# Mutating a minibinder against an Actinomycetota DNA-binding protein

The target is a DNA-binding protein from Actinomycetota, or possibly one domain of it.

Target sequence: MADGTEQSSEPIDHFPKGTGRPAAGAFFAAGYRSLNELAGASESELAALHGVGPKALRIAKEALAERGLGLRP

Starting binder sequence: SLPLSPDEREDLLFFLRSVGAGMREAGLAEANIEDVLRAIARRAAGRALPREEGLREMLRILRYEMGFDEEEIEEITRHVLAEIERRLAA

This is the structural model for those sequences.
């Protein structure tokens, strides 16, 4: 196992505060490696991911909106 | 470890239901709520678990396993405490 690489940061480091480790991990497992990569994703599909609840989705939508981006309904 | 008395079991179930409802109101996913309740129940096995110890276990999971910061934990905890108060008044 590689040790000390900069690529070993936790999934939660790539999403806004309040996302929580379980939801961040679920986003990574689904192929989304950052907040910006959620842009344009289906909100209903993200909500179906294991460990992604209303809090994580609200935070993602608010953070994307601050950047002029959003989820697809 | 010793089995819980009927009163101790009822107190634990009341607490678990309150935590679950409060966390749901705070917007956490059902799977995460289930993990928290299971962990609290495991610590209660074989002994009465005072409400304070149940809250401490919840806070530990929120901070270290789920990665919430102090402000987020305070928000979630407010929902849990509000649910406990509502149920005690009913």
């Amino acid at each position: 196992m590689a040790d000390g690489t900069e690529q070993s940061s936790e999934p939660i480091d790539h999403f806004p505060k309040g996302t929580g480790r379980p939801a961040a991990g679920a986003f990574f497992a689904a192929g989304y490696r950052s907040l910006n990569e959620l842009a344009g994703a289906s909100e209903s599909e993200l909500a179906a991911l294991h460990g992604v609840g209303p809090k994580a989705l609200r935070i993602a939508k608010e953070a994307l909106a601050e950047r002029g981006l959003g989820l697809r309904p | 470890s010793l089995p819980l008395s009927p009163d101790e079991r009822e107190d634990l179930l009341f607490f678990l239901r309150s935590v679950g409802a409060g966390m749901r109101e705070a917007g956490l996913a059902e799977a995460n709520i289930e993990d928290v309740l299971r962990a609290i129940a495991r610590r209660a096995a074989g002994r009465a678990l005072p409400r304070e110890e149940g809250l401490r276990e919840m806070l530990r999971i929120l901070r270290y396993e789920m990665g919430f910061d102090e402000e987020e934990i305070e928000e979630i905890t407010r929902h849990v405490l509000a649910e406990i108060e509502r149920r005690l008044a009913a």

Every structure and outcome here reflects a computed view of the interface, not a laboratory measurement.

## Mutant 1

Do the binder mutations L28F, in a loop, and M66I, in helix 3, damage the interface?

Result: Yes, predicted binding suffers greatly, and the starting design remains the incumbent. L28 only grazes target G53, P54 and K55, while M66 rests against target P22 and shares a backbone hydrogen bond with target R21. The mutant has no reliable pose, and either mutation could be responsible.

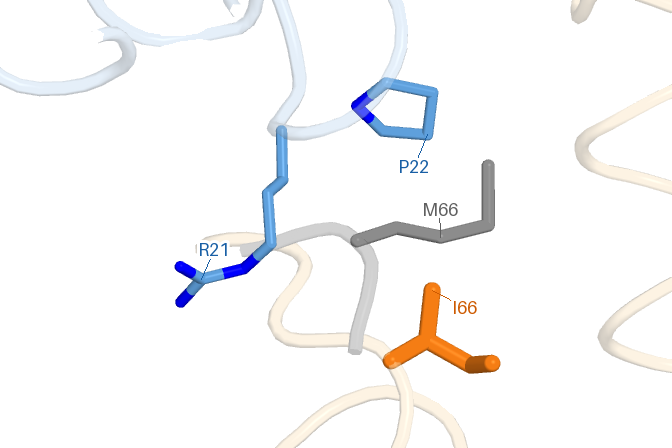
M66I beside target R21 and P22, with the old side chain gray, the new one orange and target residues blue. Here and below, any dashes link polar atoms that lie close in one sampled model; some don't hold up in repeat predictions, and the text doesn't count them.

## Mutant 2

What is the net effect of A48G, in a loop, with E74Q, in helix 4?

Result: A large predicted loss in binding. Neither original residue touches the target consistently, so the contacts do not explain why the pose becomes uncertain.

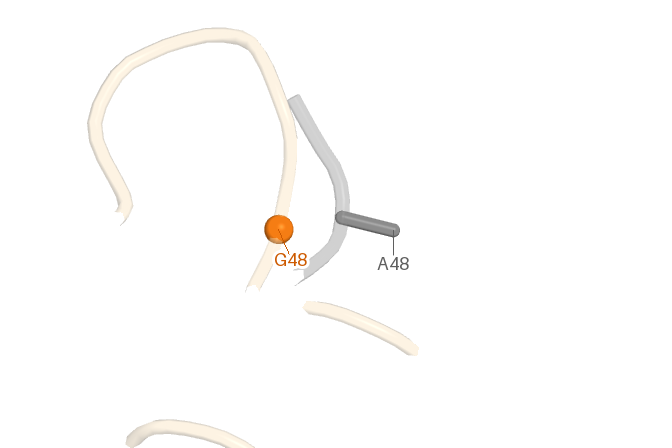
A48G overlaid on the earlier pose, with no target residue nearby.

## Mutant 3

Is the helix 4 mutant E72L worse at binding than the incumbent?

Result: Yes, it is predicted to be far worse. E72 lies against target K17 and G18 and hydrogen-bonds to the G18 backbone. Leucine's side chain cannot make that bond, which may be why no dependable pose emerges.

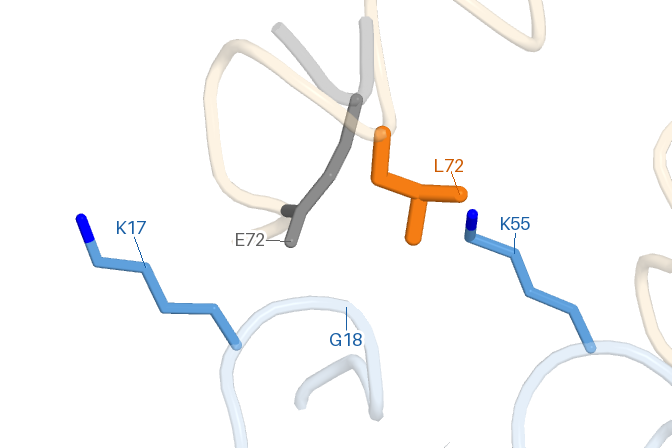
E72L overlaid on the earlier pose, near target K17, G18 and K55.

## Mutant 4

Does M66K, in helix 3, harm the interface?

Result: Yes, binding likely suffers badly, and the binder's placement becomes uncertain. Lysine puts a positive charge where methionine meets the nonpolar ring of target P22, and nearby target R21 may repel it.

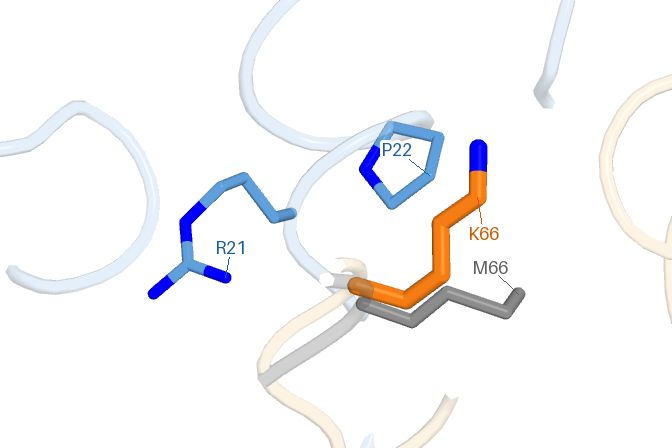
M66K overlaid on the earlier pose, near target R21 and P22.

## Mutant 5

What does the loop mutation F68Y do to binding overall?

Result: It brings a predicted gain, and this mutant becomes the incumbent. Tyrosine keeps phenylalanine's contacts with target G18 and G20 and also reaches target K55. Glycines leave backbone exposed for a ring to cover, and the added hydroxyl plausibly extends that ring's reach.

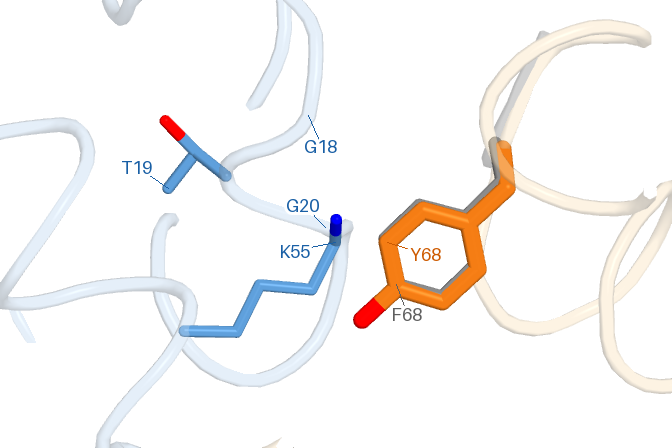
F68Y beside target G18, T19, G20 and K55.

## Mutant 6

Does the loop mutant A29P bind less well than the incumbent?

Result: Yes, far less well in the prediction. A29 nestles against target G51 and V52, whereas the mutant finds no convincing pose. Proline restricts the backbone and may distort this loop.

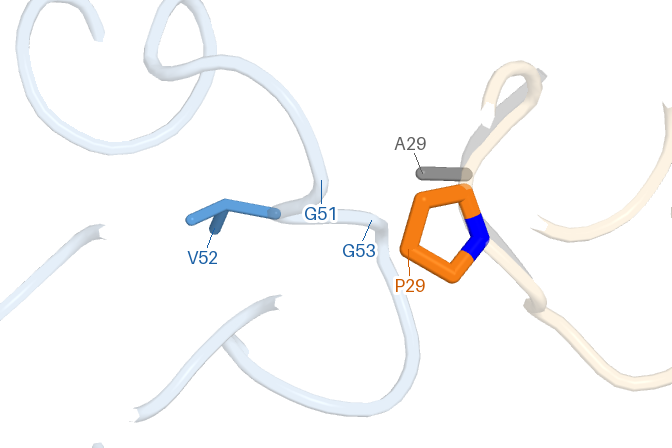
A29P overlaid on the earlier pose, near target G51, V52 and G53.

## Mutant 7

Do M66T, in helix 3, and E72Q, in helix 4, damage the interface?

Result: Yes, expected binding falls sharply, with no trustworthy pose. Short, branched threonine may fit target P22 less well than methionine, and glutamine removes a negative charge beside target K17. Their effects cannot be separated.

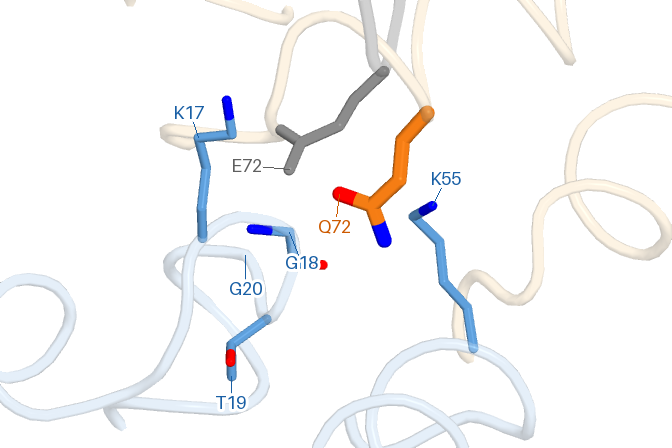
E72Q overlaid on the earlier pose, near target K17, G18 and K55.

## Mutant 8

What is the net effect of E71D and E72D, both in helix 4?

Result: A predicted gain in binding, so both join F68Y in the incumbent. E71 only brushes target K17, but D71 forms a salt bridge with it. Binder position 72 trades its contacts with target K17 and G18 for packing and a salt bridge with target K55. The shorter acids seem to place their charges better, though neither mutation is tested alone.

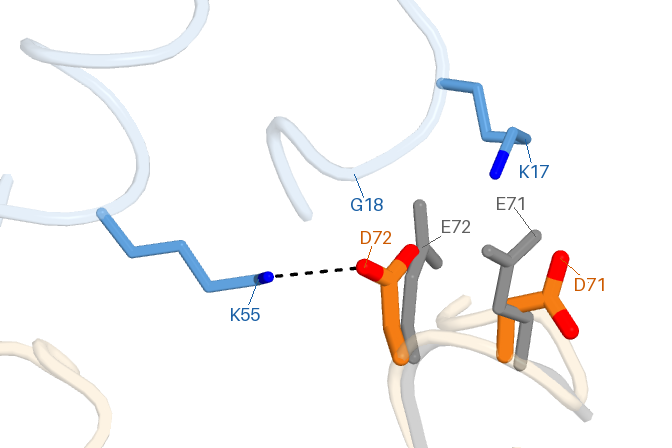
E71D and E72D beside target K17, G18 and K55.

## Mutant 9

Is binding worse with F14N, in helix 1, and R78E, in helix 4?

Result: No, predicted binding is comparable, and the incumbent stays. Neither position makes lasting contact with the target before or after mutation.

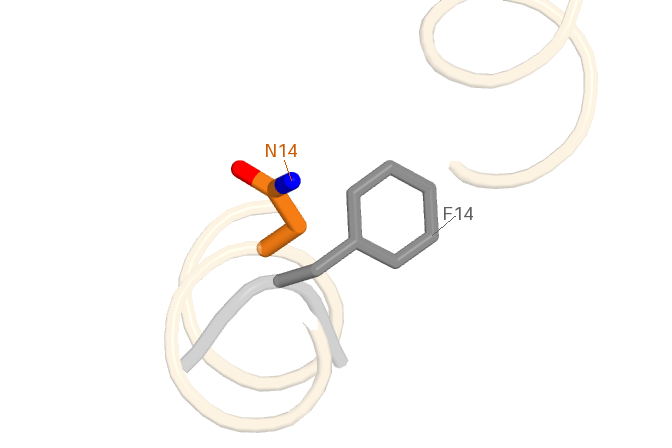
F14N, with no target residue close enough to draw.

## Mutant 10

Does the loop mutation G67A impair the interface?

Result: Yes, binding likely suffers. G67 skims target I12 and R21, while alanine sits against R21. Closer contact does not explain the loss, but the loop may need a backbone shape that glycine adopts more easily.

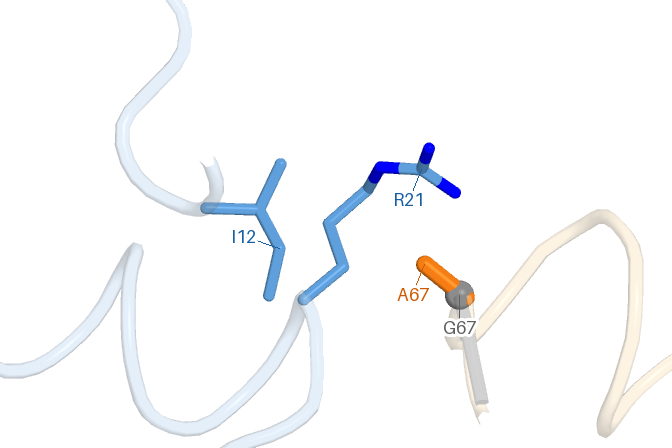
G67A beside target I12 and R21.

## Mutant 11

How does binding change with the loop mutation D69R?

Result: The predicted loss is large, and the pose is unresolved. D69 forms a salt bridge with target K17, so reversing its charge probably turns attraction into repulsion.

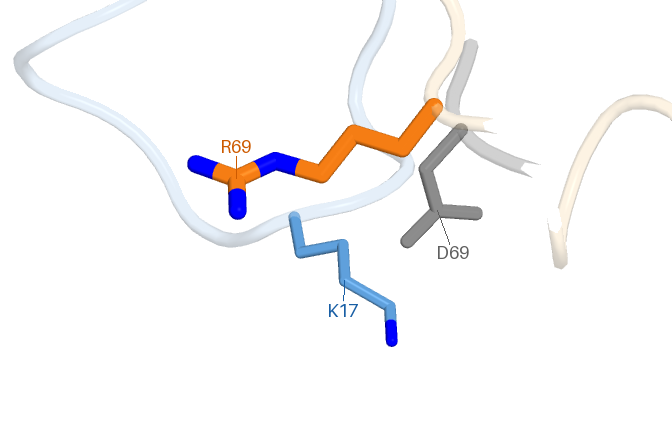
D69R beside target K17.

## Mutant 12

Is a mutant combining A29P, in a loop, and A31E, in helix 2, worse than the incumbent?

Result: Yes, modelled binding is far worse. P29 keeps alanine's contacts with target G51 and V52 and adds G53. E31 still touches target H50 and gains a hydrogen bond to it. These extra contacts leave the loss unexplained, although mutant 6 makes proline the likelier cause.

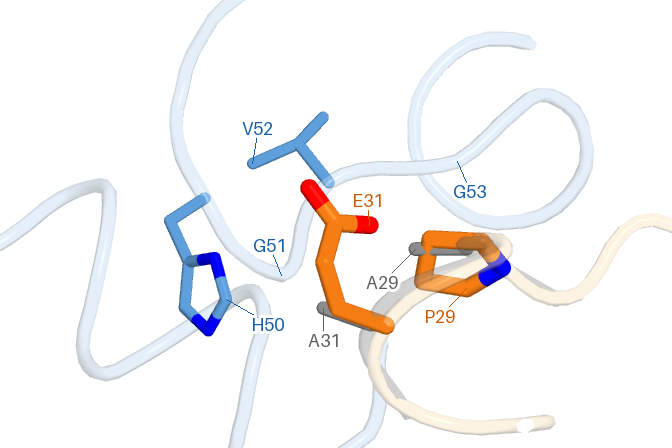
A29P and A31E beside target H50, G51, V52 and G53.

## Mutant 13

Do the loop mutations A29G and G67I hurt the interface?

Result: Yes, binding likely suffers severely, and no reliable pose remains. A29G removes the methyl group beside target G51 and V52, while G67I adds bulk near target R21, where even alanine is unfavorable. Either or both may matter.

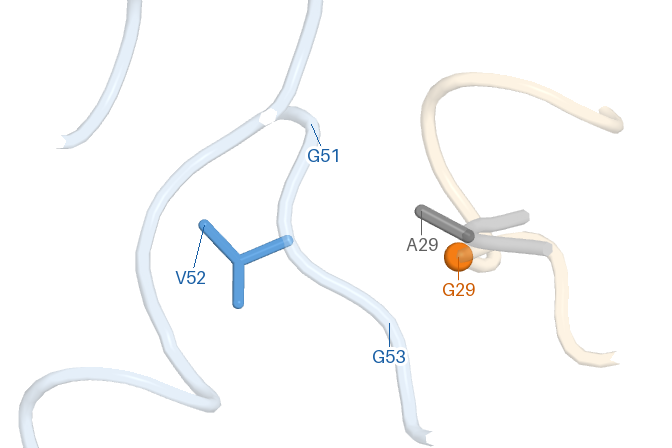
A29G beside target G51, V52 and G53.

## Mutant 14

What is the net effect of E65L, in helix 3, with Y68G, in the following loop?

Result: A large loss in computed binding. L65 still has a backbone hydrogen bond to target R21 and now touches target P22, but G68 loses tyrosine's contacts with target G18, G20 and K55. Binder M66 leaves target R21 and P22 for G18, and binder Y64 settles against R21. Losing the ring may let this segment slip, though leucine could contribute.

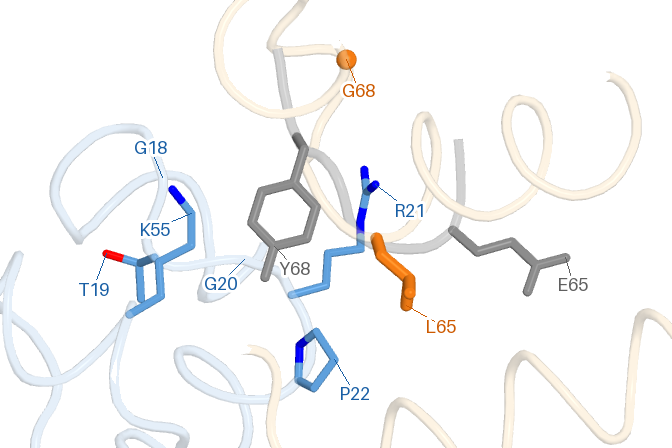
E65L and Y68G beside target G18, G20, R21, P22 and K55.

## Mutant 15

Is binding poorer with D72N and E75Y, both in helix 4?

Result: Yes, it is predicted to be much poorer. Both original acids form salt bridges with target K55. Neutralizing them together plausibly explains the uncertain pose, although tyrosine's bulk may also interfere.

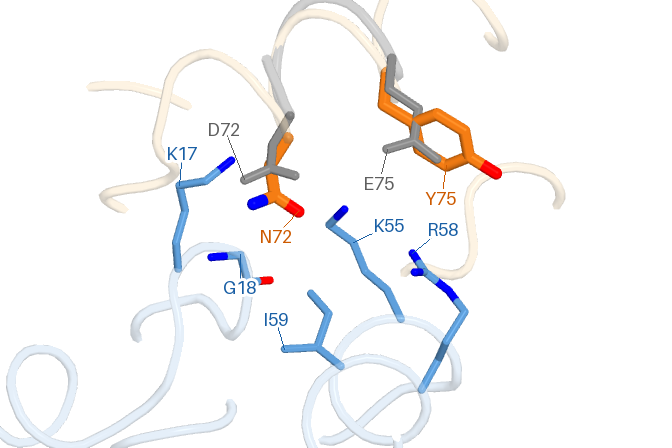
D72N and E75Y overlaid on the earlier pose, near target K17, K55 and R58.

## Mutant 16

Does D71S, in helix 4, damage the interface?

Result: No, binding likely holds, though the incumbent keeps D71. Serine gives up the salt bridge to target K17 and makes no regular contact. That bridge therefore seems dispensable, hinting that E72D matters more in mutant 8.

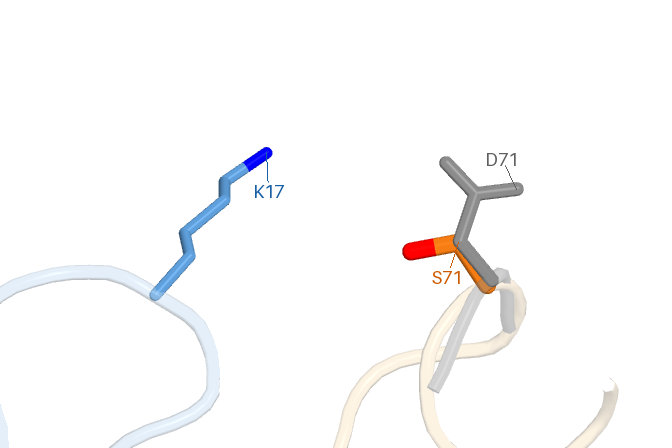
D71S beside target K17.

## Mutant 17

What does E65N, in helix 3, do to binding overall?

Result: Essentially no change is predicted, and the incumbent retains E65. Both residues hydrogen-bond to target R21 through their backbone, which probably explains why this swap is tolerated.

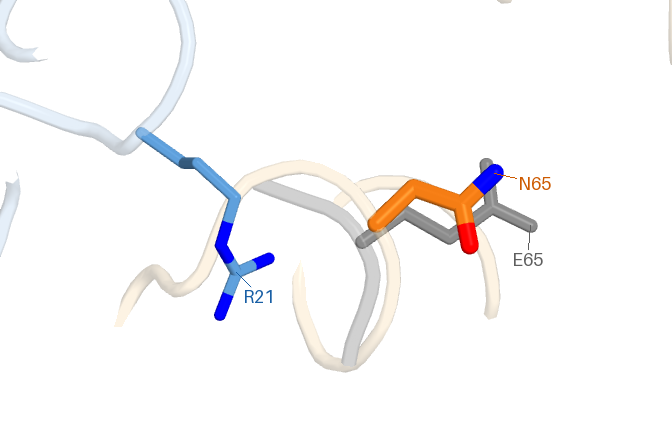
E65N beside target R21.

## Mutant 18

Is the loop mutant G27T worse at binding than the incumbent?

Result: Yes, far worse by prediction, with no settled pose. G27 shares a backbone hydrogen bond with target K55. Branched threonine may obstruct that close approach or disfavor the loop's shape.

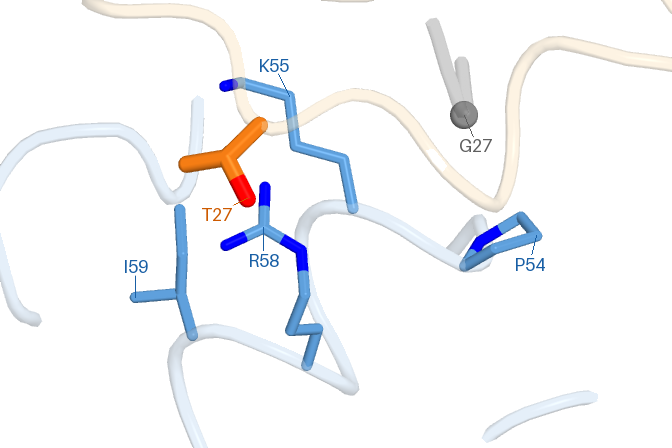
G27T overlaid on the earlier pose, near target P54, K55, R58 and I59.

## Mutant 19

Does the loop mutation Y68D harm the interface?

Result: Yes, predicted binding drops steeply, and the binder cannot be placed reliably. Aspartate is probably too small to replace the ring against target G18, G20 and K55, even though its charge complements lysine.

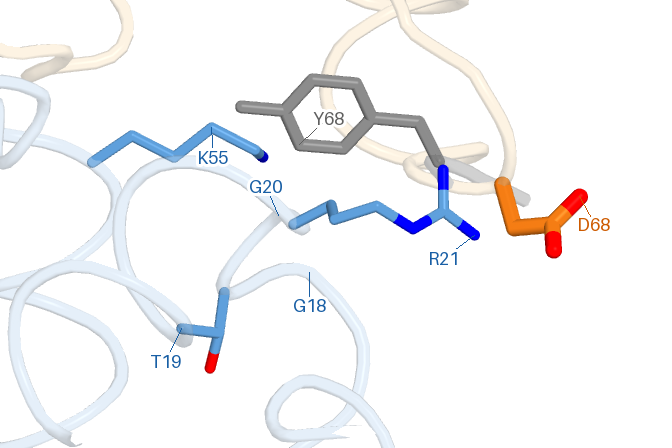
Y68D overlaid on the earlier pose, near target G18, G20, R21 and K55.

## What the predictions favor

The best design carries F68Y, E71D and E72D. It has a confidently modelled interface and is predicted to bind far better than the starting design.

Final binder sequence: SLPLSPDEREDLLFFLRSVGAGMREAGLAEANIEDVLRAIARRAAGRALPREEGLREMLRILRYEMGYDEDDIEEITRHVLAEIERRLAA

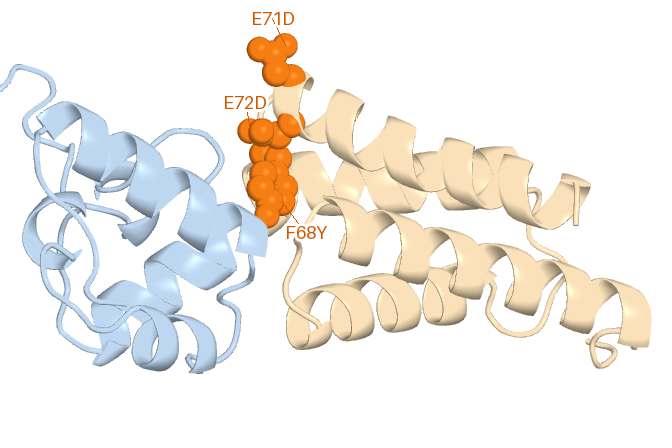
The final complex, with the target pale blue, the binder pale orange and side chains that differ from the start as orange spheres.

The predictions favor an aromatic ring at binder position 68, preferably tyrosine, over target G18 and G20. Acids flank it: binder D69 pairs with target K17, and binder D72 and E75 with target K55. Binder M66 covers target P22, while the backbone of binder residues 64 to 66 holds target R21.

A second patch favors small residues, with binder G27 at the backbone of target K55 and binder A29 against target G51 and V52. Binder A31 and N32 add contacts with target H50 and P22, respectively, though neither is tested alone.

The binder tolerates asparagine at 65 and serine at 71. The predictions argue against enlarging G27 or G67, placing proline at 29 or leucine at 72, removing the ring at 68, adding positive charge at 66 or 69, and replacing both acids that face target K55.